Designing a minibinder against a Bacteroidota cytochrome c domain-containing protein

Target sequence: MKIIFYFLVIIIVSSSCNQQAQRTGALQSRIDSLEKKLATTYKPGFGEFMSSIQVHHAKLWFAGKNKNWELADFEIHEIGETLDAIKEYQNEREESKKIDMLKPALDAVNDAIQKKDSSLFNSSYLLLTSTCNNCHKAVNFGFNVVKVPDSPPFSNQAFK

Starting binder sequence: SAEAQLQQIARESIQAARQLARLQGSMSSAEVQNLRSRLERIEKTLDVKMRFAGDSAEDRRLRREFRRALRAL

This is the structural model for those sequences.
């Protein structure tokens, strides 16, 4: 009777371990499939990322000029996140390999925003703008010149 | 469409995150961390692709639901 009880306990334990391994393996296969599907589904183009950056660059200027530091903080982070996306999703392009040259200017603008320093914001924004153009020149795109915007990109955006 | 395919991937990813939450008590810490990290990378990728593919109200709802499922881990 005791030997039969030990066999039944071993069978129950072994069956439970096998079922767990099967469930874990199924979850791993499910995640593998999702990774593969996602990799082949829609890859945003370099131009789409640059259009997004252009909008945030323009909004950033007017946010900082109006001392809306919360909006300026949002806009500089949107620029940084979009540049990170270029490095990840367009990583084979030569242009993407030069994205890191923007980091000192991005850090300078972010520092000015955290300090709520209008003078430092103006000078660091000019540095960011010139760095954008230097990157364009470095990739033979120097005909595309970015400048400090004259007007907001949207008439229905408040900056105050 | 690319947006519809991304929405379906998001729904399936939410289900995978919820399945991990149910199984994690019976998994090693290393296995849980590995699968959690992979799902977090899927969420980050979906966030970028869905924002550029349409960024509809449904896209934003699915991304919020996925983030909520990941926080529950």
């Amino acid at each position: 009777m005791k030997i039969i009880f030990y066999f039944l306990v071993i069978i129950i334990v072994s069956s439970s371990c096998n079922q767990q391994a099967q469930r874990t393996g199924a979850l791993q296969s499910r995640i593998d499939s999702l990774e593969k599907k996602l990799a082949t589904t829609y890859k945003p183009g370099f131009g789409e990322f640059m259009s997004s950056i252009q909008v945030h660059h323009a909004k950033l200027w007017f946010a900082g000029k109006n001392k809306n530091w919360e909006l300026a903080d949002f806009e500089i982070h949107e620029i940084g996140e979009t540049l990170d996306a270029i490095k990840e999703y367009q990583n084979e392009r030569e242009e993407s390999k030069k994205i890191d040259m923007l980091k000192p200017a991005l850090d300078a603008v972010n520092d000015a925003i955290q300090k709520k320093d209008s003078s430092l914001f103006n000078s660091s924004y000019l540095l960011l703008t010139s760095t954008c153009n230097n990157c364009h020149k470095a990739v033979n795109f120097g005909f595309n010149v970015v400048k400090v915007p004259d007007s907001p990109p949207f008439s229905n955006q408040a900056f105050k | 469409s690319a947006e519809a395919q991304l929405q379906q991937i998001a729904r399936e990813s939410i289900q995978a995150a919820r399945q991990l939450a149910r199984l994690q008590g019976s998994m090693s810490s290393a296995e849980v961390q590995n699968l959690r990290s992979r799902l977090e990378r899927i969420e980050k990728t979906l966030d970028v692709k869905m924002r550029f593919a349409g960024d509809s109200a449904e896209d934003r709802r699915l991304r919020r639901e996925f983030r909520r499922a990941l926080r529950a881990l």

All structures and effects on binding were computed, not measured, and reflect how a structure prediction model judged the interface.

Candidate 1. When A16D+K49Q was applied, binding was predicted to stay about the same. On binder helix 1, Asp16 reached further than alanine and formed a salt bridge with target Arg30, while binder Gln19 lost its hydrogen bond to that arginine. On helix 2, Lys49 had hydrogen-bonded to the target backbone at Leu38, Thr41 and Tyr42; the shorter glutamine kept only the Tyr42 bond. Gains and losses may have cancelled, and the starting design remained the incumbent.

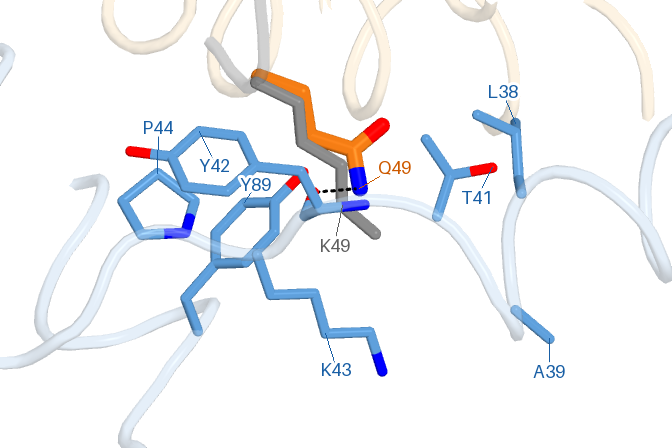
K49Q near target Leu38, Thr41 and Tyr42, with the old side chain gray, the new one orange and target residues blue. Each close-up shows one of several predicted models, with close polar atoms joined by dashes; a bond that most other predictions lack is treated as absent in the text.

Candidate 2. The predicted affinity of L23F+K49Q came out about even with the incumbent's. Leu23, on binder helix 1, had packed against target Arg23 and Leu27, whereas the bulkier phenylalanine met only Arg23. Gln49 again gave up backbone hydrogen bonds at little apparent cost. Neither mutation was kept.

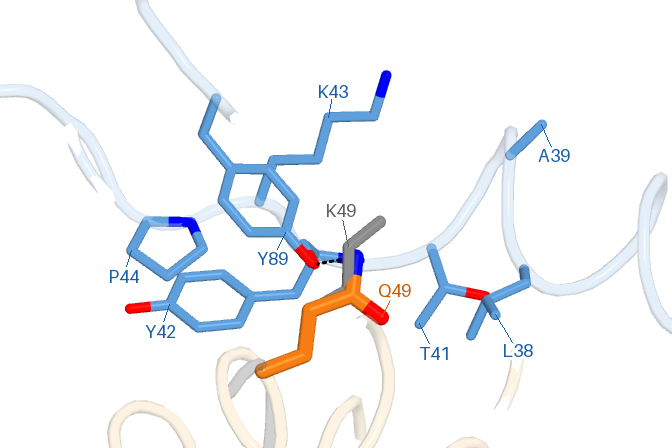
K49Q beside target Leu38, Thr41 and Tyr42.

Candidate 3. I42M+F52Y on the binder raised predicted binding above the incumbent's. Both sites lay on helix 2. The longer, flexible Met42 kept isoleucine's contacts with target Glu35 and Leu38 and also reached Leu34. Tyr52 preserved the ring's packing against target Tyr42, Pro44, Glu48, Phe49 and Ser52, and added a hydrogen bond to Ser52. Either could have helped, and both were carried forward in the new incumbent.

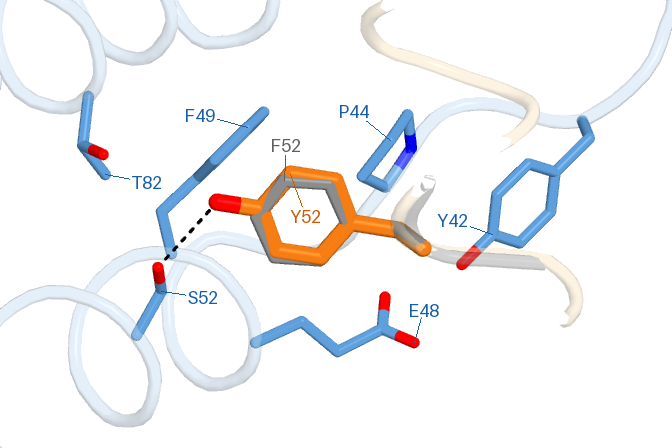
F52Y among target Tyr42, Pro44, Glu48, Phe49 and Ser52.

Candidate 4. With E12Q+A53I, the hold on the target was expected to change little. Neutral Gln12, on binder helix 1, lost glutamate's salt bridge to target Lys37 but still packed on Leu34. Ile53, on helix 2, touched target Tyr42 as alanine had, so its extra bulk found no new partner. The incumbent stood.

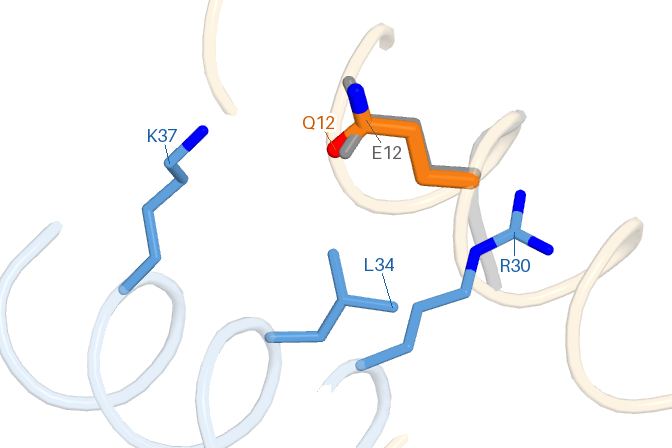
E12Q near target Leu34 and Lys37.

Candidate 5. The modelled affinity of L6E+M42F came out behind the incumbent's. Leu6, on binder helix 1, had rested on target Thr41 and Tyr42, which glutamate only grazed. Phe42 met the same target residues as methionine, although binder Ile9 lost its packing on target Leu38 and Thr41. A charge at a hydrophobic contact or a rigid ring in a tight space could have been responsible. Both were discarded.

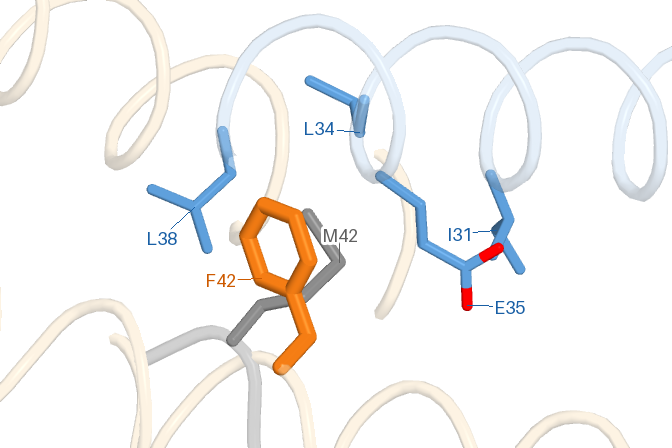
M42F against target Leu34, Glu35 and Leu38.

Candidate 6. E12S+S13D sent predicted binding sharply down, and the binder shifted its pose. Ser12 lost glutamate's contacts with target Leu34 and Lys37, and Asp13 lost serine's faint touch on Leu34. Further along helix 1, binder Ala2, Gln5 and Leu6 lost contacts with target Thr41 or Tyr42. Serine and aspartate both favor helices poorly, and a charge near Leu34 may also have been unwelcome. The pair was dropped.

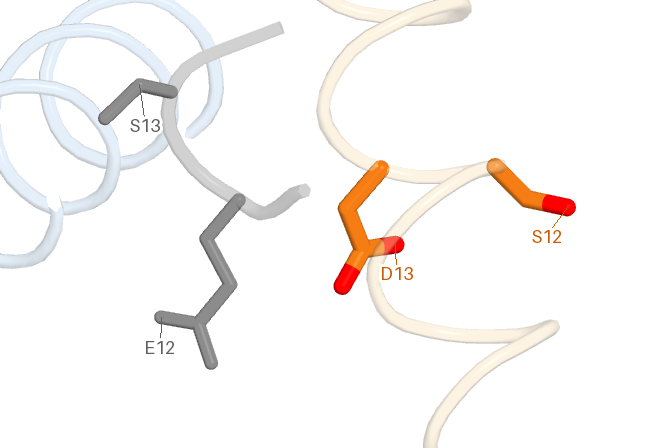
E12S and S13D, with the old binder laid onto the new pose and no target residue close enough to draw.

Candidate 7. When E12D+L39Q was applied, binding was predicted to persist largely unchanged. The shorter Asp12 packed on target Leu34 without bridging to Lys37, again suggesting that this salt bridge was dispensable. On binder helix 2, Gln39 retained leucine's contact with target Ile31 despite its polar tip. The incumbent stayed.

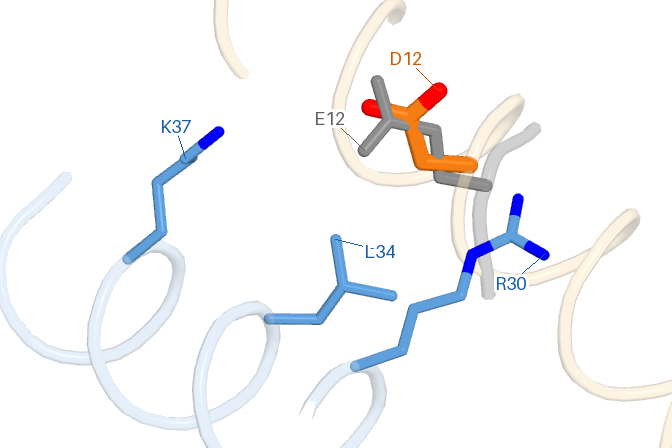
E12D near target Leu34 and Lys37.

Candidate 8. In computed affinity, L20Y+L23M came out roughly level with the incumbent. On binder helix 1, Tyr20 lay against target Leu27 as leucine had, and Met23 added Thr24 to its contacts with target Arg23 and Leu27. Meanwhile binder Leu35 lost touch with target Ile31. The larger side chains brought no net benefit and were not kept.

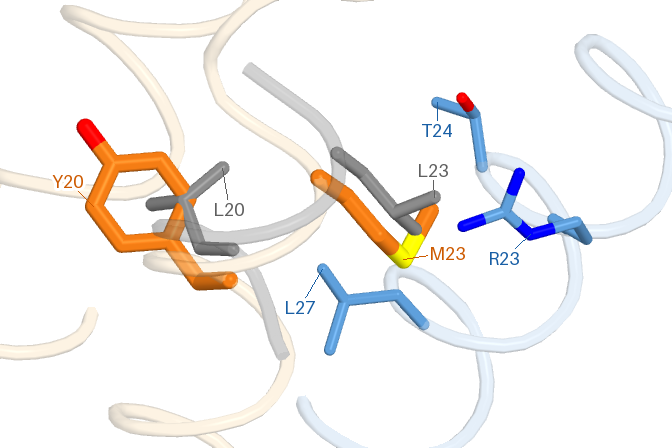
L20Y and L23M beside target Arg23, Thr24 and Leu27.

Candidate 9. L23N+L39I left predicted binding essentially flat. The small, polar Asn23 made no lasting contact where leucine had met target Arg23 and Leu27, while Ile39 took over leucine's packing on target Ile31. Binder position 23 therefore seemed to contribute little. The incumbent was retained.

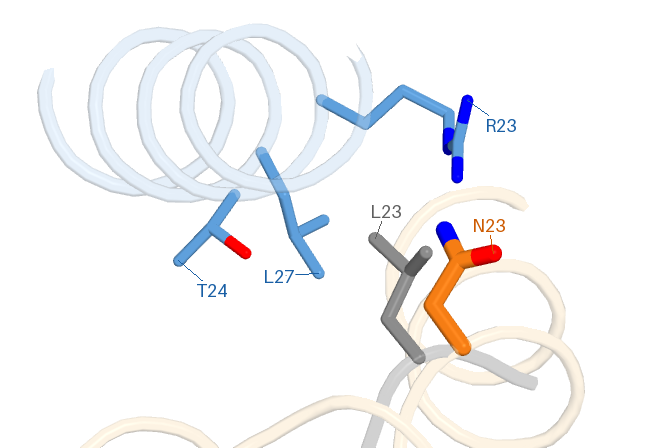
N23 of the L23N mutation near target Arg23, Thr24 and Leu27.

Candidate 10. With I9T+R51H, binding was expected to remain much as before. On binder helix 1, the smaller Thr9 kept target Leu38 but lost isoleucine's contacts with Lys37 and Thr41. On helix 2, His51 gave up arginine's salt bridge to target Glu78. The contacts did not explain why these losses cost so little. Neither mutation was adopted.

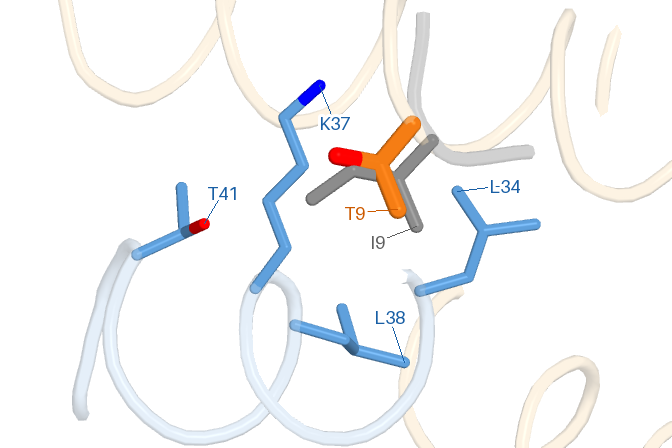
I9T beside target Lys37, Leu38 and Thr41.

Candidate 11. The predicted affinity of Y52F+A72Q came out about even with the incumbent's. Phe52 kept the ring's packing but could not hydrogen-bond to target Ser52, and position 72, on binder helix 3, made no stable target contact with either residue. This suggested that the hydroxyl mattered little, and that Met42 may have supplied more of the gain in candidate 3. The incumbent kept Tyr52.

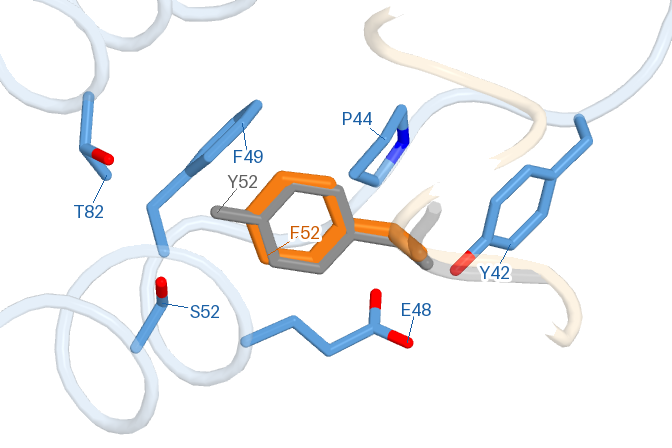
Y52F among target Pro44, Glu48, Phe49 and Ser52.

Candidate 12. E12D+K49Y drove predicted binding far above the incumbent's. Tyr49 gave up lysine's hydrogen bonds to the target backbone and packed against target Leu38, Tyr42, Lys43, Pro44 and Tyr89. A broad aromatic ring plausibly covered this largely hydrophobic patch better than a slender, charged chain. Asp12 lost the bridge to target Lys37, as in the neutral candidate 7, so tyrosine was the likelier cause, although it was not tested alone. Both mutations entered the new incumbent.

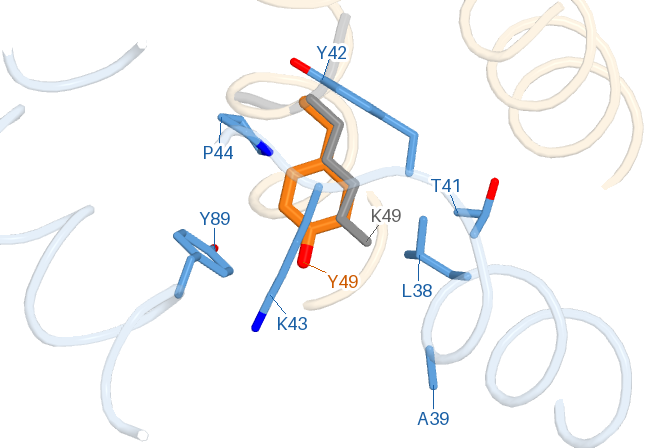
K49Y among target Leu38, Tyr42, Lys43, Pro44 and Tyr89.

Candidate 13. When S26L+V48G was applied, binding was predicted to weaken greatly. In the binder's loop, Leu26 still touched target Gln20 but lost serine's hydrogen bond to it. On helix 2, Val48 had packed on target Phe49 and Tyr89; glycine only brushed Pro44 and Tyr89, and binder Thr45 lost its hydrogen bond to Tyr89. Glycine probably left a gap and loosened the helix, though the loop mutation may have shared the blame. Both were rejected.

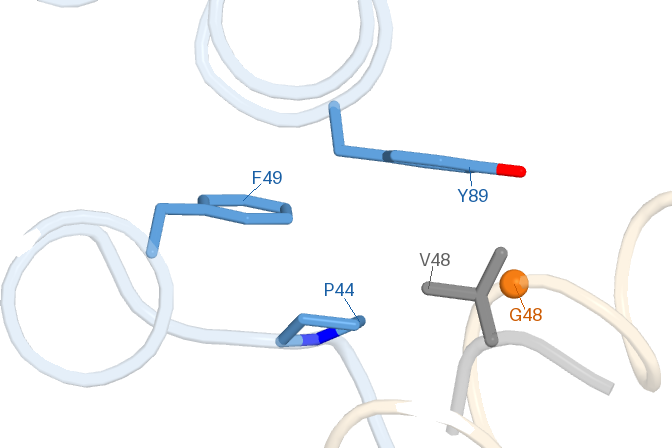
V48G near target Pro44, Phe49 and Tyr89.

Candidate 14. The modelled affinity of L35F+Y49K came out far behind the incumbent's. Phe35, on binder helix 2, kept leucine's contacts with target Leu27, Gln28 and Ile31 and added Thr24. Lys49 regained its backbone hydrogen bonds but lost the ring's packing on target Leu38, Lys43, Pro44 and Tyr89, which seemed the more probable cause. The incumbent held.

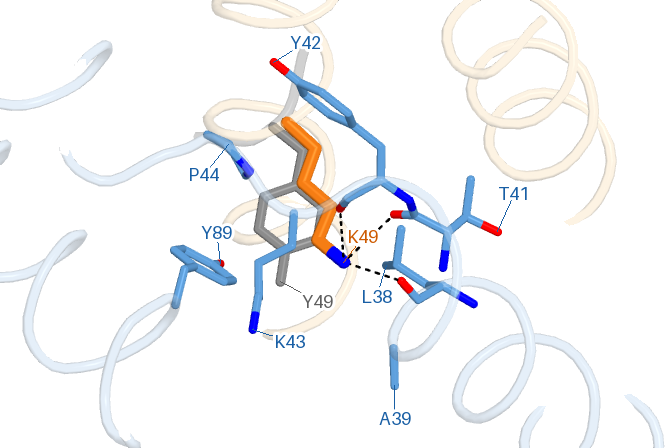
Y49K among target Leu38, Tyr42, Pro44 and Tyr89.

Candidate 15. L23Q+Y49K took predicted binding steeply down. Gln23 touched target Arg23 but not Leu27, and Lys49 again traded broad packing for backbone hydrogen bonds. Because binder position 23 had tolerated other substitutions, and a similar fall had accompanied Y49K with a different partner, losing the tyrosine was the best explanation. Neither mutation was kept.

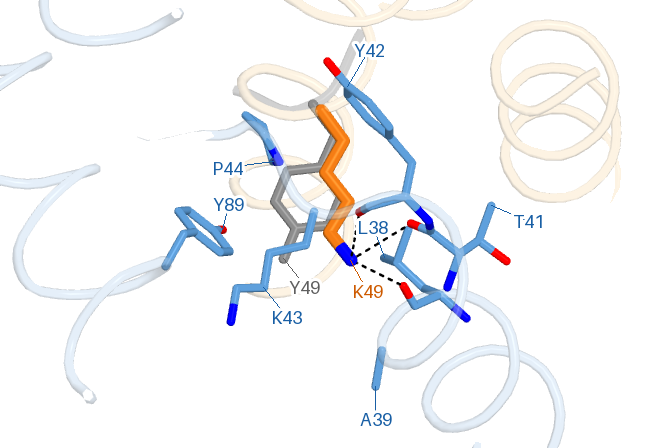
Y49K beside target Leu38, Thr41, Tyr42 and Tyr89.

Candidate 16. With D12A+R38W, binding was expected to be about the same. Ala12 still touched target Leu34. On binder helix 2, Trp38 kept arginine's packing on target Ile31 and Glu35 but lost its salt bridges to Asp32 and Glu35. Such charge pairs may have been worth little in competition with water, or the large ring may have compensated. The incumbent remained.

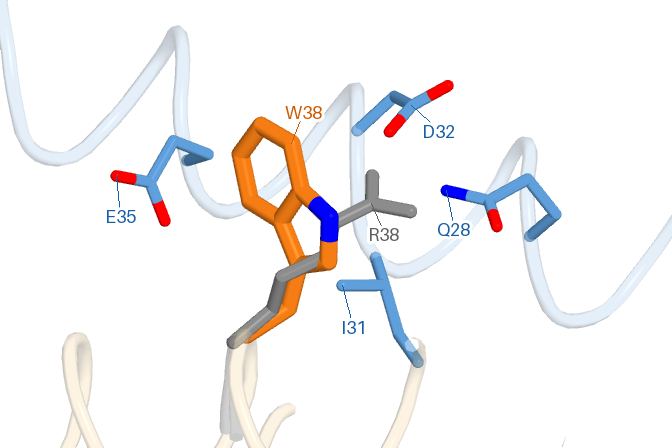
R38W near target Ile31, Asp32 and Glu35.

Candidate 17. The predicted affinity of D12E+L23D came out close to the incumbent's. Glu12 restored the salt bridge to target Lys37. Asp23 lost leucine's packing on target Leu27 and only skimmed Arg23, despite their opposite charges. Both binder positions again appeared permissive, and the pair was not adopted.

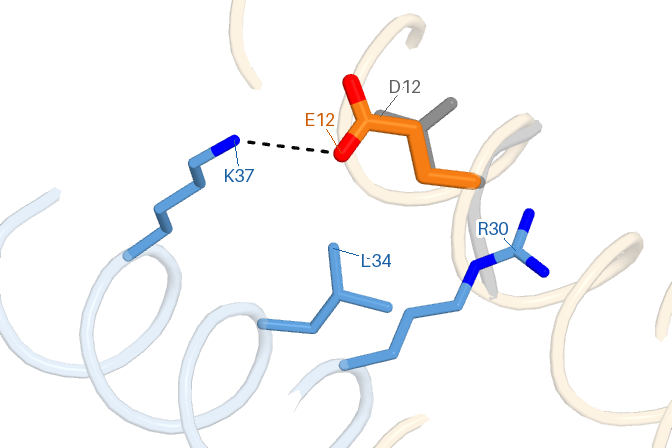
D12E near target Leu34 and Lys37.

The best design overall was candidate 12, which carried E12D+I42M+K49Y+F52Y. It was predicted to bind far better than the start, with a confidently modelled interface.

Final binder sequence: SAEAQLQQIARDSIQAARQLARLQGSMSSAEVQNLRSRLERMEKTLDVYMRYAGDSAEDRRLRREFRRALRAL

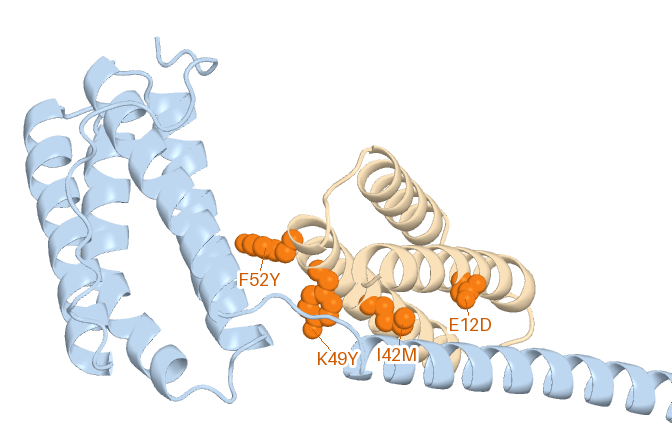
The final complex, with the target pale blue, the binder pale orange and side chains differing from the start as orange spheres.

The predictions favored hydrophobic and aromatic packing from binder helix 2. The clearest preference was for tyrosine over lysine at position 49, against target Leu38, Tyr42, Pro44 and Tyr89. The favored arrangement also had methionine at 42 against target Leu34 and Leu38, valine at 48 against target Phe49 and Tyr89, and either tyrosine or phenylalanine at 52 beside target Pro44 and Phe49.

Binder positions 12, 23 and 39 accepted varied side chains, and salt bridges to target Lys37, Asp32, Glu35 and Glu78 appeared expendable. The predictions argued against returning lysine to position 49, and against L6E+M42F, E12S+S13D and S26L+V48G. Although the members of those pairs were never separated, the cautious reading was to avoid new charges at binder positions 6 and 13 and to keep a hydrophobic side chain at 48.